Mutations in a Minibinder for a GIY-YIG Domain, Variant by Variant

The target is the GIY-YIG catalytic domain-containing protein from Bacillales.

Target sequence: MMRKEIEELLKKEGYYPLTTSLWNSFNFEQTRPNNCQEFENNINIIESHLQNQKGVYVYENASKEIVYIGKGKPIKKRIKSHYNKLLKEKDADNRDTFFINNQGTMKIYWKEIEEDDEREVIEHLLSYLVKPKYKKWRAI

Starting minibinder, the first reference: QEEEELEGLSKPERYFLILARFSKSFGWSKSQLFRLFMLFMYLRAKKGGHHHHHHHHHFYKKLFKKFFKKYKGLFDDDDDDDDQ

Co-folded model of the target and the binder:
Amino acid sequence: MMRKEIEELLKKEGYYPLTTSLWNSFNFEQTRPNNCQEFENNINIIESHLQNQKGVYVYENASKEIVYIGKGKPIKKRIKSHYNKLLKEKDADNRDTFFINNQGTMKIYWKEIEEDDEREVIEHLLSYLVKPKYKKWRAI
Amino acid sequence: QEEEELEGLSKPERYFLILARFSKSFGWSKSQLFRLFMLFMYLRAKKGGHHHHHHHHHFYKKLFKKFFKKYKGLFDDDDDDDDQ
């Protein structure tokens, strides 16, 4: 079993553990906004922390559970997209439904990874190690 | 070095090189790199929704052997540890 080996590899490469000293982070209220002003305020929070960085990001809930791991080019587009999912009333797919059912205060970790293939490798290995609540692939 | 990536290497070969770089940095053996490559390719296939993952095992094993031989200069010793 490679779990410990992958942990040590990710530590050496600077991607683990998920701490605020190793990753950029900010708190974000991933909760359905009550009005347009609240929505725009939360979009501005995203804009204040993220520019055009490409990389990997992680959602951690208030219970310290890892909710979701993803990648983006840019990251902020994906974070905004997941926030917008909370506005859906109809035609929600599985990912929309997941975010709607997993609302709350999140700590969002992120790390810039410019190269596309490296982002994909890191996303997969980190996801394998950490086991976020959202499963992007079926269990083995 | 960059020439291999500029030559438009296939996705599996580029992933092999990334994983090999990580493994070399950590001092992993051929066997550990093989298991990492197979795990990664399996996880990537599952993300794509393929339901015939076990049928691809022999294909990825052959790809690993091909790439490892091609890039043998990155690794010092090995023994044949592909008894899957």
């Amino acid at each position: 079993m490679m779990r410990k080996e992958i942990e040590e590899l990710l530590k050496k490469e600077g991607y683990y553990p998920l701490t605020t000293s190793l990753w950029n982070s900010f708190n974000f209220e991933q909760t359905r906004p009550n009005n347009c002003q609240e929505f725009e305020n939360n979009i501005n929070i995203i804009e204040s922390h993220l520019q055009n960085q490409k990389g990997v990001y992680v959602y951690e809930n208030a219970s310290k559970e890892i909710v979701y791991i993803g990648k983006g080019k840019p990251i902020k587009k994906r974070i905004k997209s997941h926030y917008n999912k909370l506005l859906k009333e109809k035609d929600a797919d599985n990912r929309d439904t997941f975010f709607i059912n997993n609302q709350g205060t999140m700590k969002i970790y992120w790390k810039e990874i410019e190269e596309d293939d490296e982002r994909e490798v890191i996303e997969h290995l980190l996801s394998y190690l950490v086991k976020p609540k959202y499963k992007k692939w079926r269990a083995i | 070095q960059e020439e291999e990536e500029l030559e438009g290497l296939s996705k599996p070969e580029r992933y092999f090189l990334i994983l090999a770089r990580f493994s070399k940095s950590f001092g992993w053996s051929k066997s550990q790199l093989f298991r990492l490559f197979m795990l990664f390719m399996y996880l990537r296939a599952k993300k794509g929704g393929h339901h015939h993952h076990h049928h691809h095992h022999h294909f990825y094993k052959k790809l690993f052997k091909k790439f490892f031989k091609k890039y043998k200069g990155l690794f010092d010793d090995d023994d044949d540890d592909d008894d899957q």

Structures and binding effects in this document are all inferred by computation; none has been observed in an experiment.

1. The first variant carries I18M/L43F. Residue 18 sits in the binder's first helix and residue 43 in its second. The reference has no pose that can be trusted, so what I18 and L43 touch is unknown. The pair is predicted to impair binding, and the reference stays as it was. The variant's pose is no clearer. Both mutations keep the side chains hydrophobic but change their shape, which may be what hurts; the two effects cannot be separated.

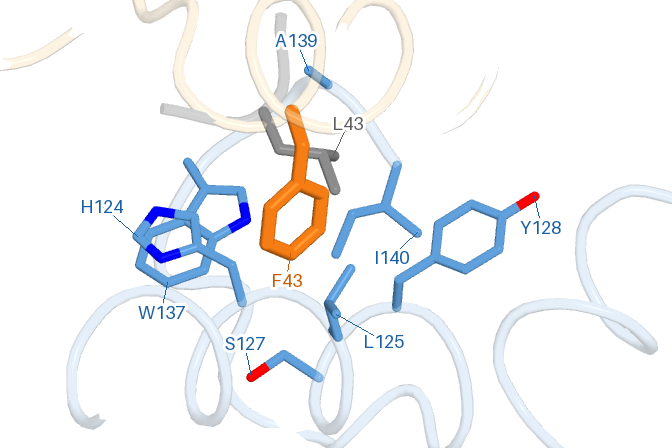
The L43F mutation near target residues H124, Y128 and W137, with the old side chain in gray, the new one in orange and the target in blue. Dashes in these pictures mark polar contacts in a single prediction; a bond that most other predictions lack is treated as absent in the text.

2. The next variant, R14M/F22M, changes two residues of the first helix. Their partners on the target cannot yet be named, because the reference's pose is still uncertain. Binding is predicted to be weaker, so neither mutation is kept. With no reliable contacts in the variant either, the reason is open. One possibility is the loss of arginine's positive charge, but F22 also gives up its aromatic ring.

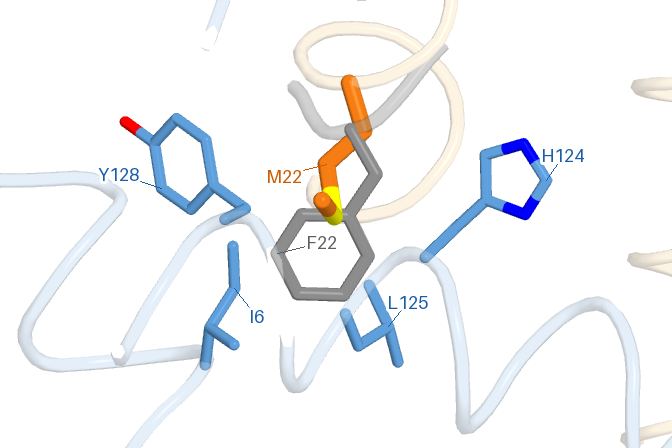
The F22M mutation near target residues I6, L125 and Y128, with the old binder laid onto the new pose.

3. Y15S/K47Q trims a tyrosine in the first helix to a small polar serine and swaps a loop lysine for neutral glutamine. Neither original residue has a dependable contact to report. The variant is expected to bind about as well as the reference, which is retained. The new contacts are equally unsettled, so the model does not show whether both changes are harmless or one offsets the other.

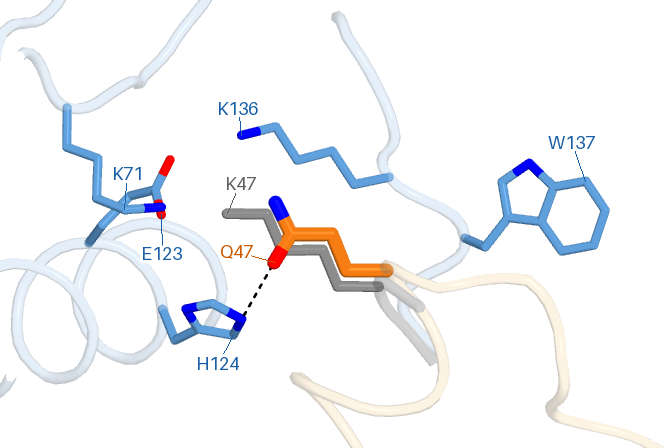
The K47Q mutation near target residues K71, E123 and K136.

4. H51Y replaces a histidine with a larger aromatic residue in the loop after the second helix. What H51 does in the reference is not resolved. No real change in affinity is predicted, and the reference stands. Y51 has no trustworthy contact either, and the simplest inference is that this position lies away from the target.

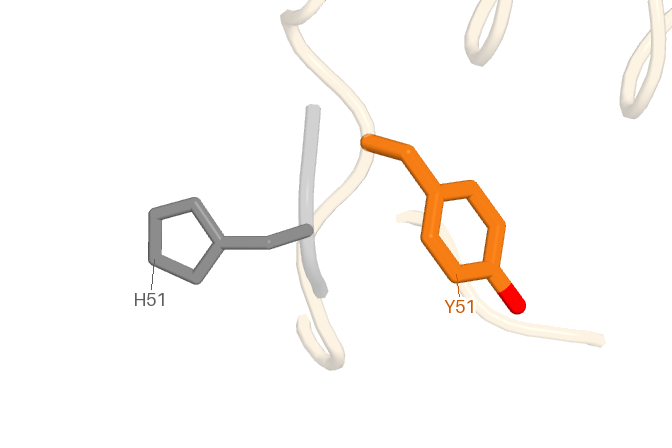
The H51Y mutation, with the old binder laid onto the new pose and no target residue close enough to be drawn.

5. F40S/K46D alters two positions in the second helix: a large aromatic becomes a small polar residue, and a positive charge becomes a negative one. The contacts of F40 and K46 remain unknown. This variant is predicted to diminish binding, and the reference carries on unchanged. Its pose is also unreliable. Losing hydrophobic bulk at F40 is a plausible cost, though the charge reversal at K46 could matter as much.

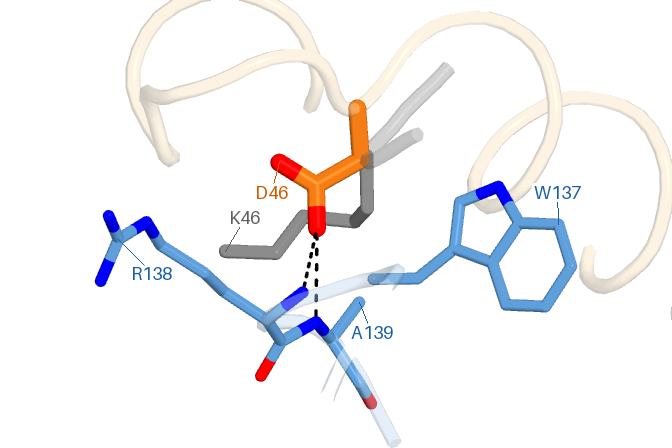
The K46D mutation near target residues W137, R138 and A139.

6. S25H puts a larger, aromatic side chain near the end of the first helix, where serine is small and polar. The partners of S25 are not yet defined. On its own in this reference, the mutation is expected to reduce affinity, and it is not carried forward. No dependable contact appears for H25, so the model offers no explanation.

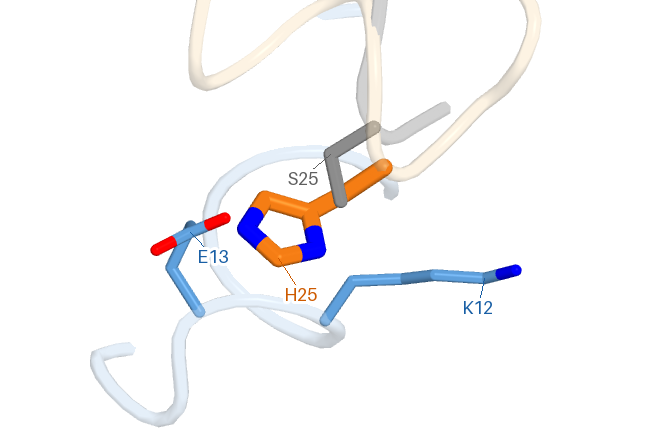
The S25H mutation near target residues K12 and E13.

7. Y15H/F40V changes one residue in each helix, giving a smaller aromatic at 15 and a smaller hydrophobic at 40. The reference still gives no firm contacts for either. Predicted binding is essentially level, and the reference is kept. Nothing in the variant's uncertain pose explains this, and a gain at one position could be hiding a loss at the other.

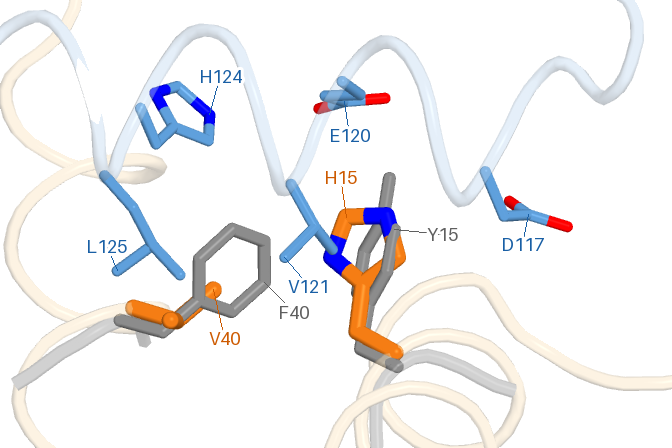
The Y15H and F40V mutations near target residues D117, E120, V121 and H124.

8. I18V shortens a hydrophobic side chain in the first helix by one carbon. I18's contacts are, again, not known. The mutation is predicted to improve binding, and V18 becomes part of the new reference. The pose is now clear enough to read: V18 lies against the target's D117, E118 and V121. Valine stays hydrophobic while taking up less room, which may suit this spot.

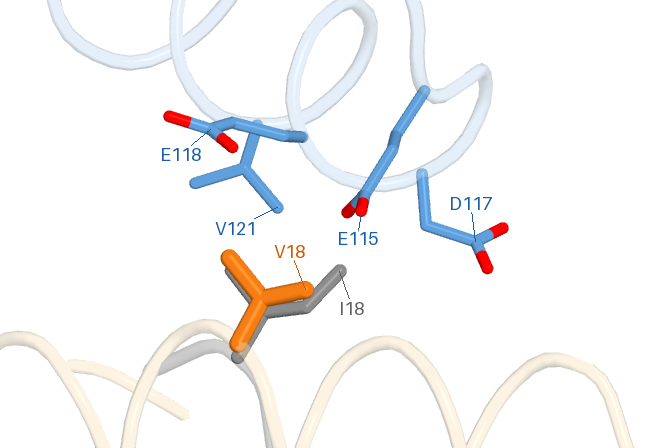
The I18V mutation near target residues D117, E118 and V121.

9. L43Y/R44Y places two tyrosines side by side in the second helix. In the reference, L43 nestles against the target's H124, Y128 and W137, while R44 makes only light contact with E120 and H124. The variant is predicted to bind much more weakly, and the reference holds. Its pose is no longer reliable. Tyrosine at 44 lacks the positive charge that suits acidic E120, but L43Y may be equally to blame.

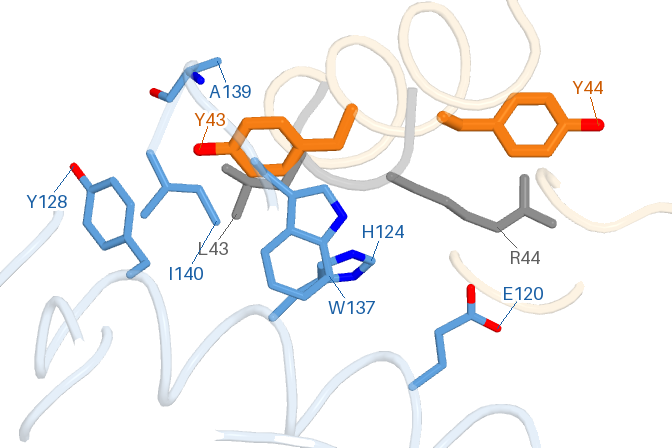
The L43Y and R44Y mutations near target residues E120, H124, Y128 and W137.

10. H51Y returns, now on the reference that contains V18. H51 has no lasting contact with the target. Affinity is again expected to stay where it was, and the mutation is not adopted. Y51 finds no stable partner either, which fits a loop position that takes little part in binding.

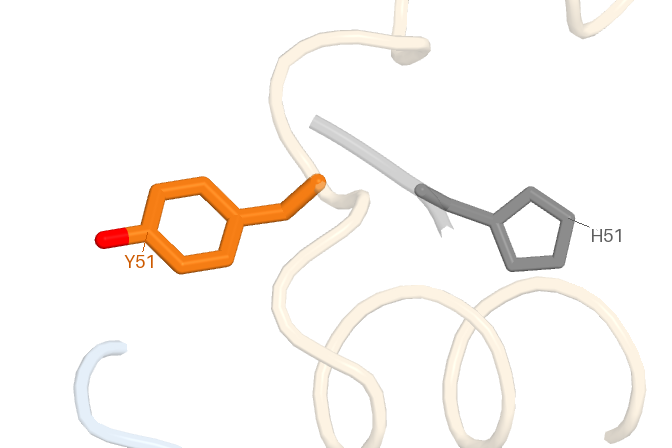
The H51Y mutation in the V18 background, with the old binder laid onto the new pose and no target residue close enough to be drawn.

11. L39Q/L43I changes two leucines on the second helix. L39 rests on the target's Y128, and L43 on H124, Y128 and W137. The result is a predicted loss, and both leucines stay in the reference. The variant's contacts cannot be trusted. Glutamine is a polar replacement beside an aromatic ring, a likely drawback, while isoleucine keeps leucine's size but branches differently; their shares are unknown.

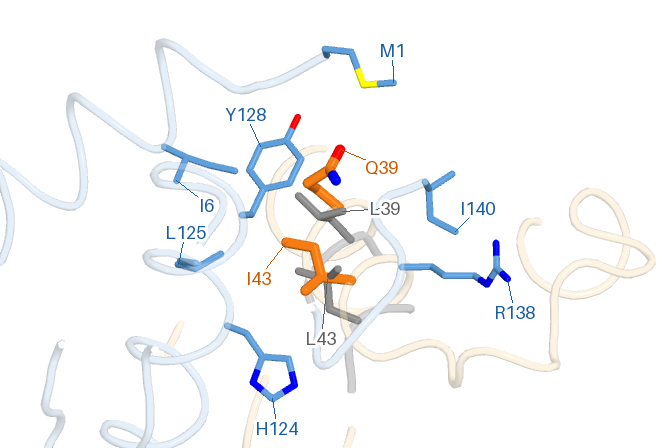
The L39Q and L43I mutations near target residues H124, L125 and Y128.

12. S25G/L43K removes a side chain from the first helix and adds a charged one to the second. S25 lightly touches the target's K12 and E13; L43 covers H124, Y128 and W137. Together the mutations are predicted to impair binding severely, leaving the reference in place. No reliable pose remains. A charged lysine is a poor match for the largely aromatic surroundings of L43, though S25G may contribute.

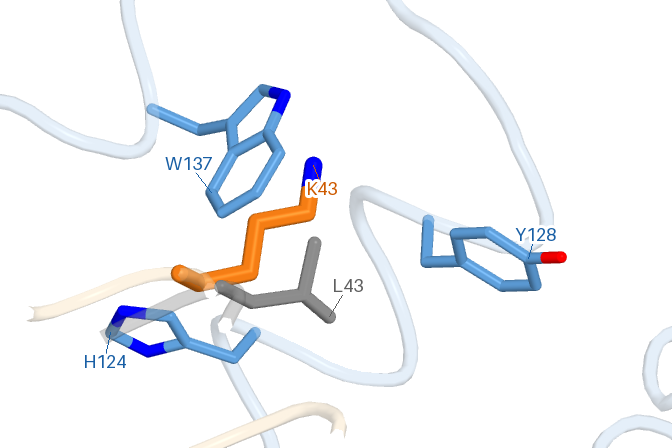
The L43K mutation near target residues H124, Y128 and W137, with the variant laid onto the earlier design's pose.

13. Y15F/L43F removes a hydroxyl from the first helix and puts an aromatic ring in the second. Y15 lies against the target's D117 and E120, and L43 against H124, Y128 and W137. The variant is predicted to bind more weakly, so the reference does not move. Its own contacts are unclear. L43F also accompanied a predicted loss beside I18M, which hints that the bulkier ring fits badly here without proving it.

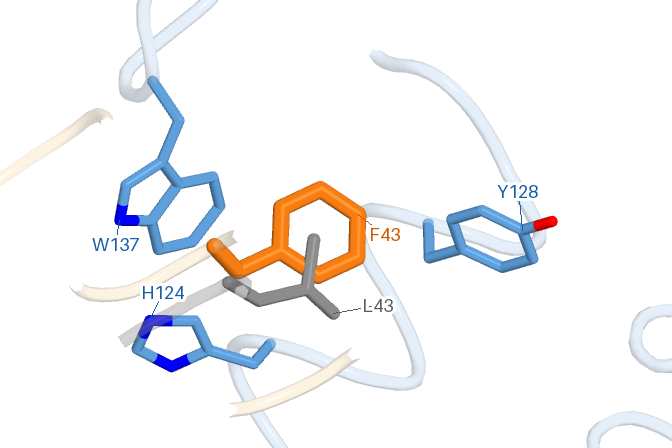
The L43F mutation near target residues H124, Y128 and W137.

14. R21Y/R35N removes a positive charge from each helix. R21 forms a salt bridge with the target's E118; R35 forms one with E5 and also lies against M2. A large predicted loss follows, and both arginines remain in the reference. The variant has no dependable pose. Giving up two charge pairings with an acidic surface is a reasonable explanation, but which one matters more cannot be told.

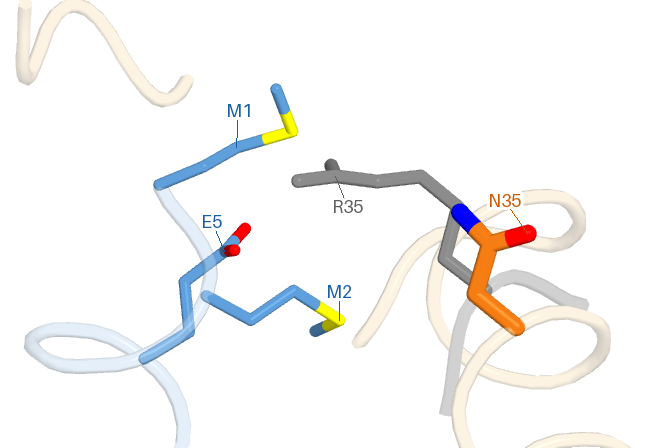
The R35N mutation near target residues M2 and E5, with the variant laid onto the earlier design's pose.

15. F26Q/K46L exchanges an aromatic for a polar residue at the end of the first helix, and a lysine for a leucine in the second. F26 leans on the target's E8 and K12, and K46 on W137 and R138. Together they are predicted to boost binding greatly, and both enter the reference. The Q26 side chain hydrogen-bonds to the backbone of E8 and sits against L9 and K12; L46 covers W137 and I140. L43 also gains a hydrogen bond from its own backbone to W137. Each new side chain seems better matched in polarity to its neighbors, though the credit cannot be divided.

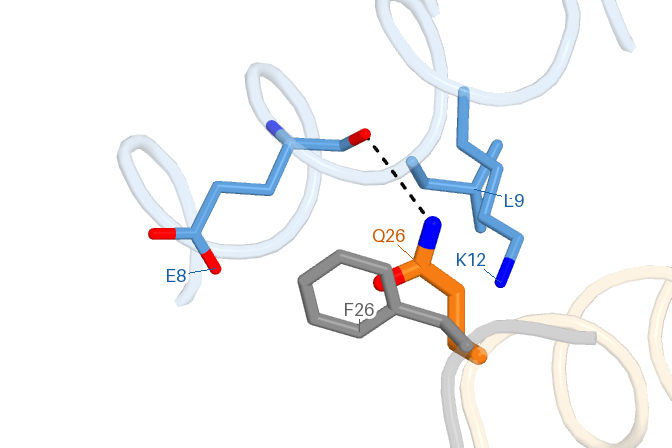
The F26Q mutation near target residues E8, L9 and K12.

16. Y15L/W28F alters the first helix and the loop that follows it. Y15 contacts the target's D117 and E120, while W28 covers M2, E5 and L9. The variant is expected to reduce affinity sharply, and the reference is untouched. Its contacts are not reliable. Both replacements are smaller than the originals, so lost coverage is a likely cause, with no way to assign it to one position.

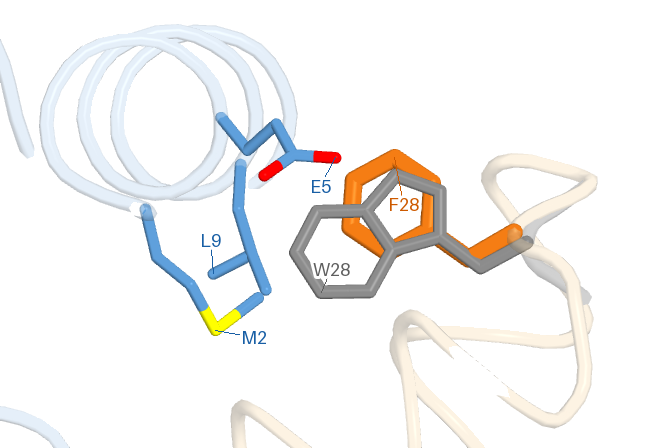
The W28F mutation near target residues M2, E5 and L9, with the variant laid onto the earlier design's pose.

17. R35E reverses a charge in the second helix. R35 lies against the target's M2 and pairs with E5 in a salt bridge. Even so, predicted binding barely shifts, and the reference keeps its arginine. E35 still rests on M2 but now sits near E5 with the same negative charge. The contacts alone would suggest a loss, so they do not explain this result; perhaps the M2 contact offsets some of the cost.

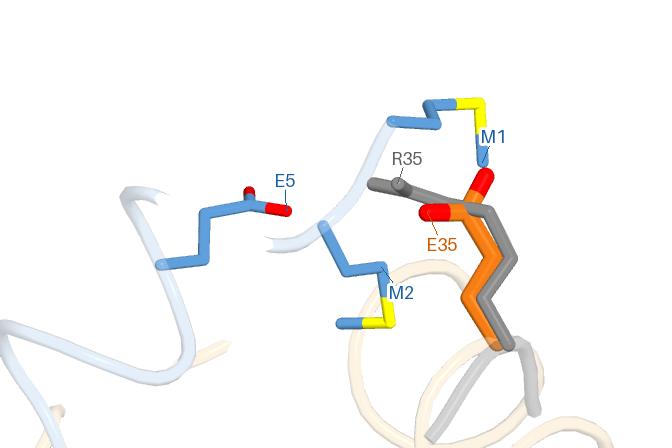
The R35E mutation near target residues M2 and E5.

18. S25H/H52N revisits position 25 and changes a loop residue. In the current reference, S25 bonds to the target's K12 through its backbone and also hydrogen-bonds to E13; H52 has no steady contact. The variant is predicted to bind more tightly, and both mutations join the reference. H25 keeps a hydrogen bond to E13 and lies against it, while N52 still touches nothing firmly. Histidine's larger polar ring may cover E13 better. S25H alone was predicted to hurt the starting design, so the background or H52N may matter.

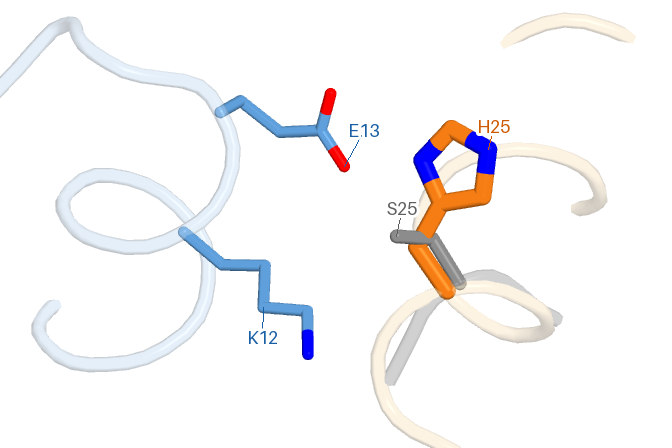
The S25H mutation near target residues K12 and E13.

19. K11E/F40V reverses a charge early in the first helix and shrinks an aromatic in the second. K11 has no lasting contact; F40 lies against the target's E120, V121 and H124. The variant is predicted to impair binding heavily, and the reference remains. Its pose cannot be trusted. Valine covers less surface than phenylalanine, but F40V with Y15H was predicted neutral in the starting design, so size alone may not account for the loss.

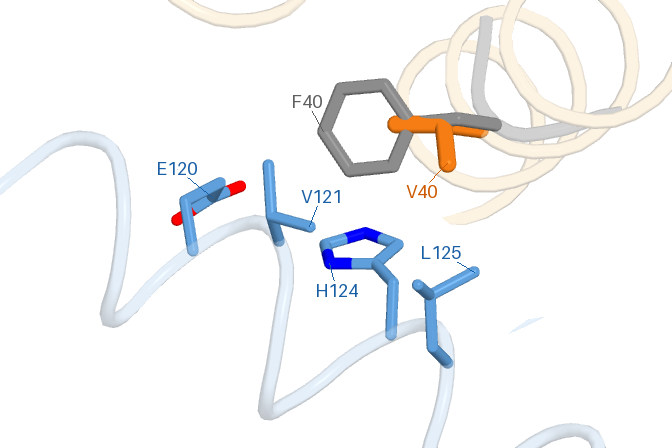
The F40V mutation near target residues E120, V121 and H124, with the variant laid onto the earlier design's pose.

The best design overall is therefore the last reference, which carries I18V/S25H/F26Q/K46L/H52N and is predicted to bind far more tightly than the starting minibinder.

Final sequence: QEEEELEGLSKPERYFLVLARFSKHQGWSKSQLFRLFMLFMYLRALKGGHHNHHHHHHFYKKLFKKFFKKYKGLFDDDDDDDDQ

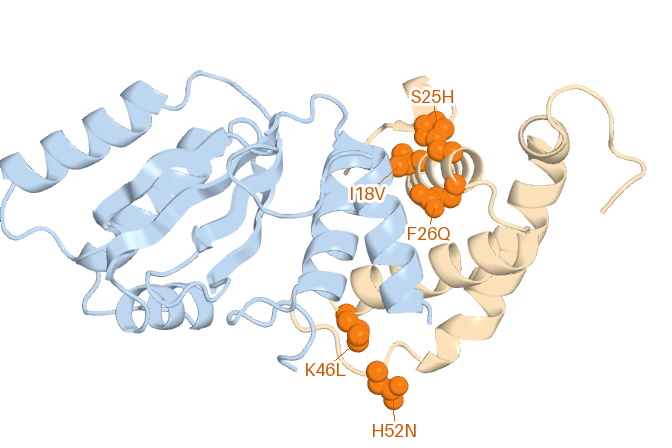
The whole final complex, with the target in pale blue, the binder in pale orange and the side chains that differ from the start shown as orange spheres.

What the predictions favor for this target is a two-helix surface that pairs greasy with greasy and positive with negative. On the second helix, L36, L39, F40, L43 and L46 line up against the target's V121, L125, Y128 and W137, where hydrophobic side chains look best. Leucine at 43 is the safest choice: phenylalanine, tyrosine, isoleucine and lysine all came with predicted losses, though always beside another mutation. On the first helix, the predictions favor a compact valine at 18, with F22 covering L9 and V121.

Around this core, the target's acidic residues call for positive partners: R14 with D117, R21 with E118, R44 with E120 and K47 with E123. R35 pairs with E5, yet glutamate is tolerated there in the model, so not every salt bridge appears essential. Polar side chains suit the edge, where Q26 reaches the backbone of E8 and H25 meets E13. W28 is worth keeping over M2, E5 and L9, although its one replacement was tested alongside Y15L.

The changes to avoid are polar or charged residues in the leucine stretch and the removal of several arginines at once. Position 51, which has no steady contact, offers little to gain from H51Y.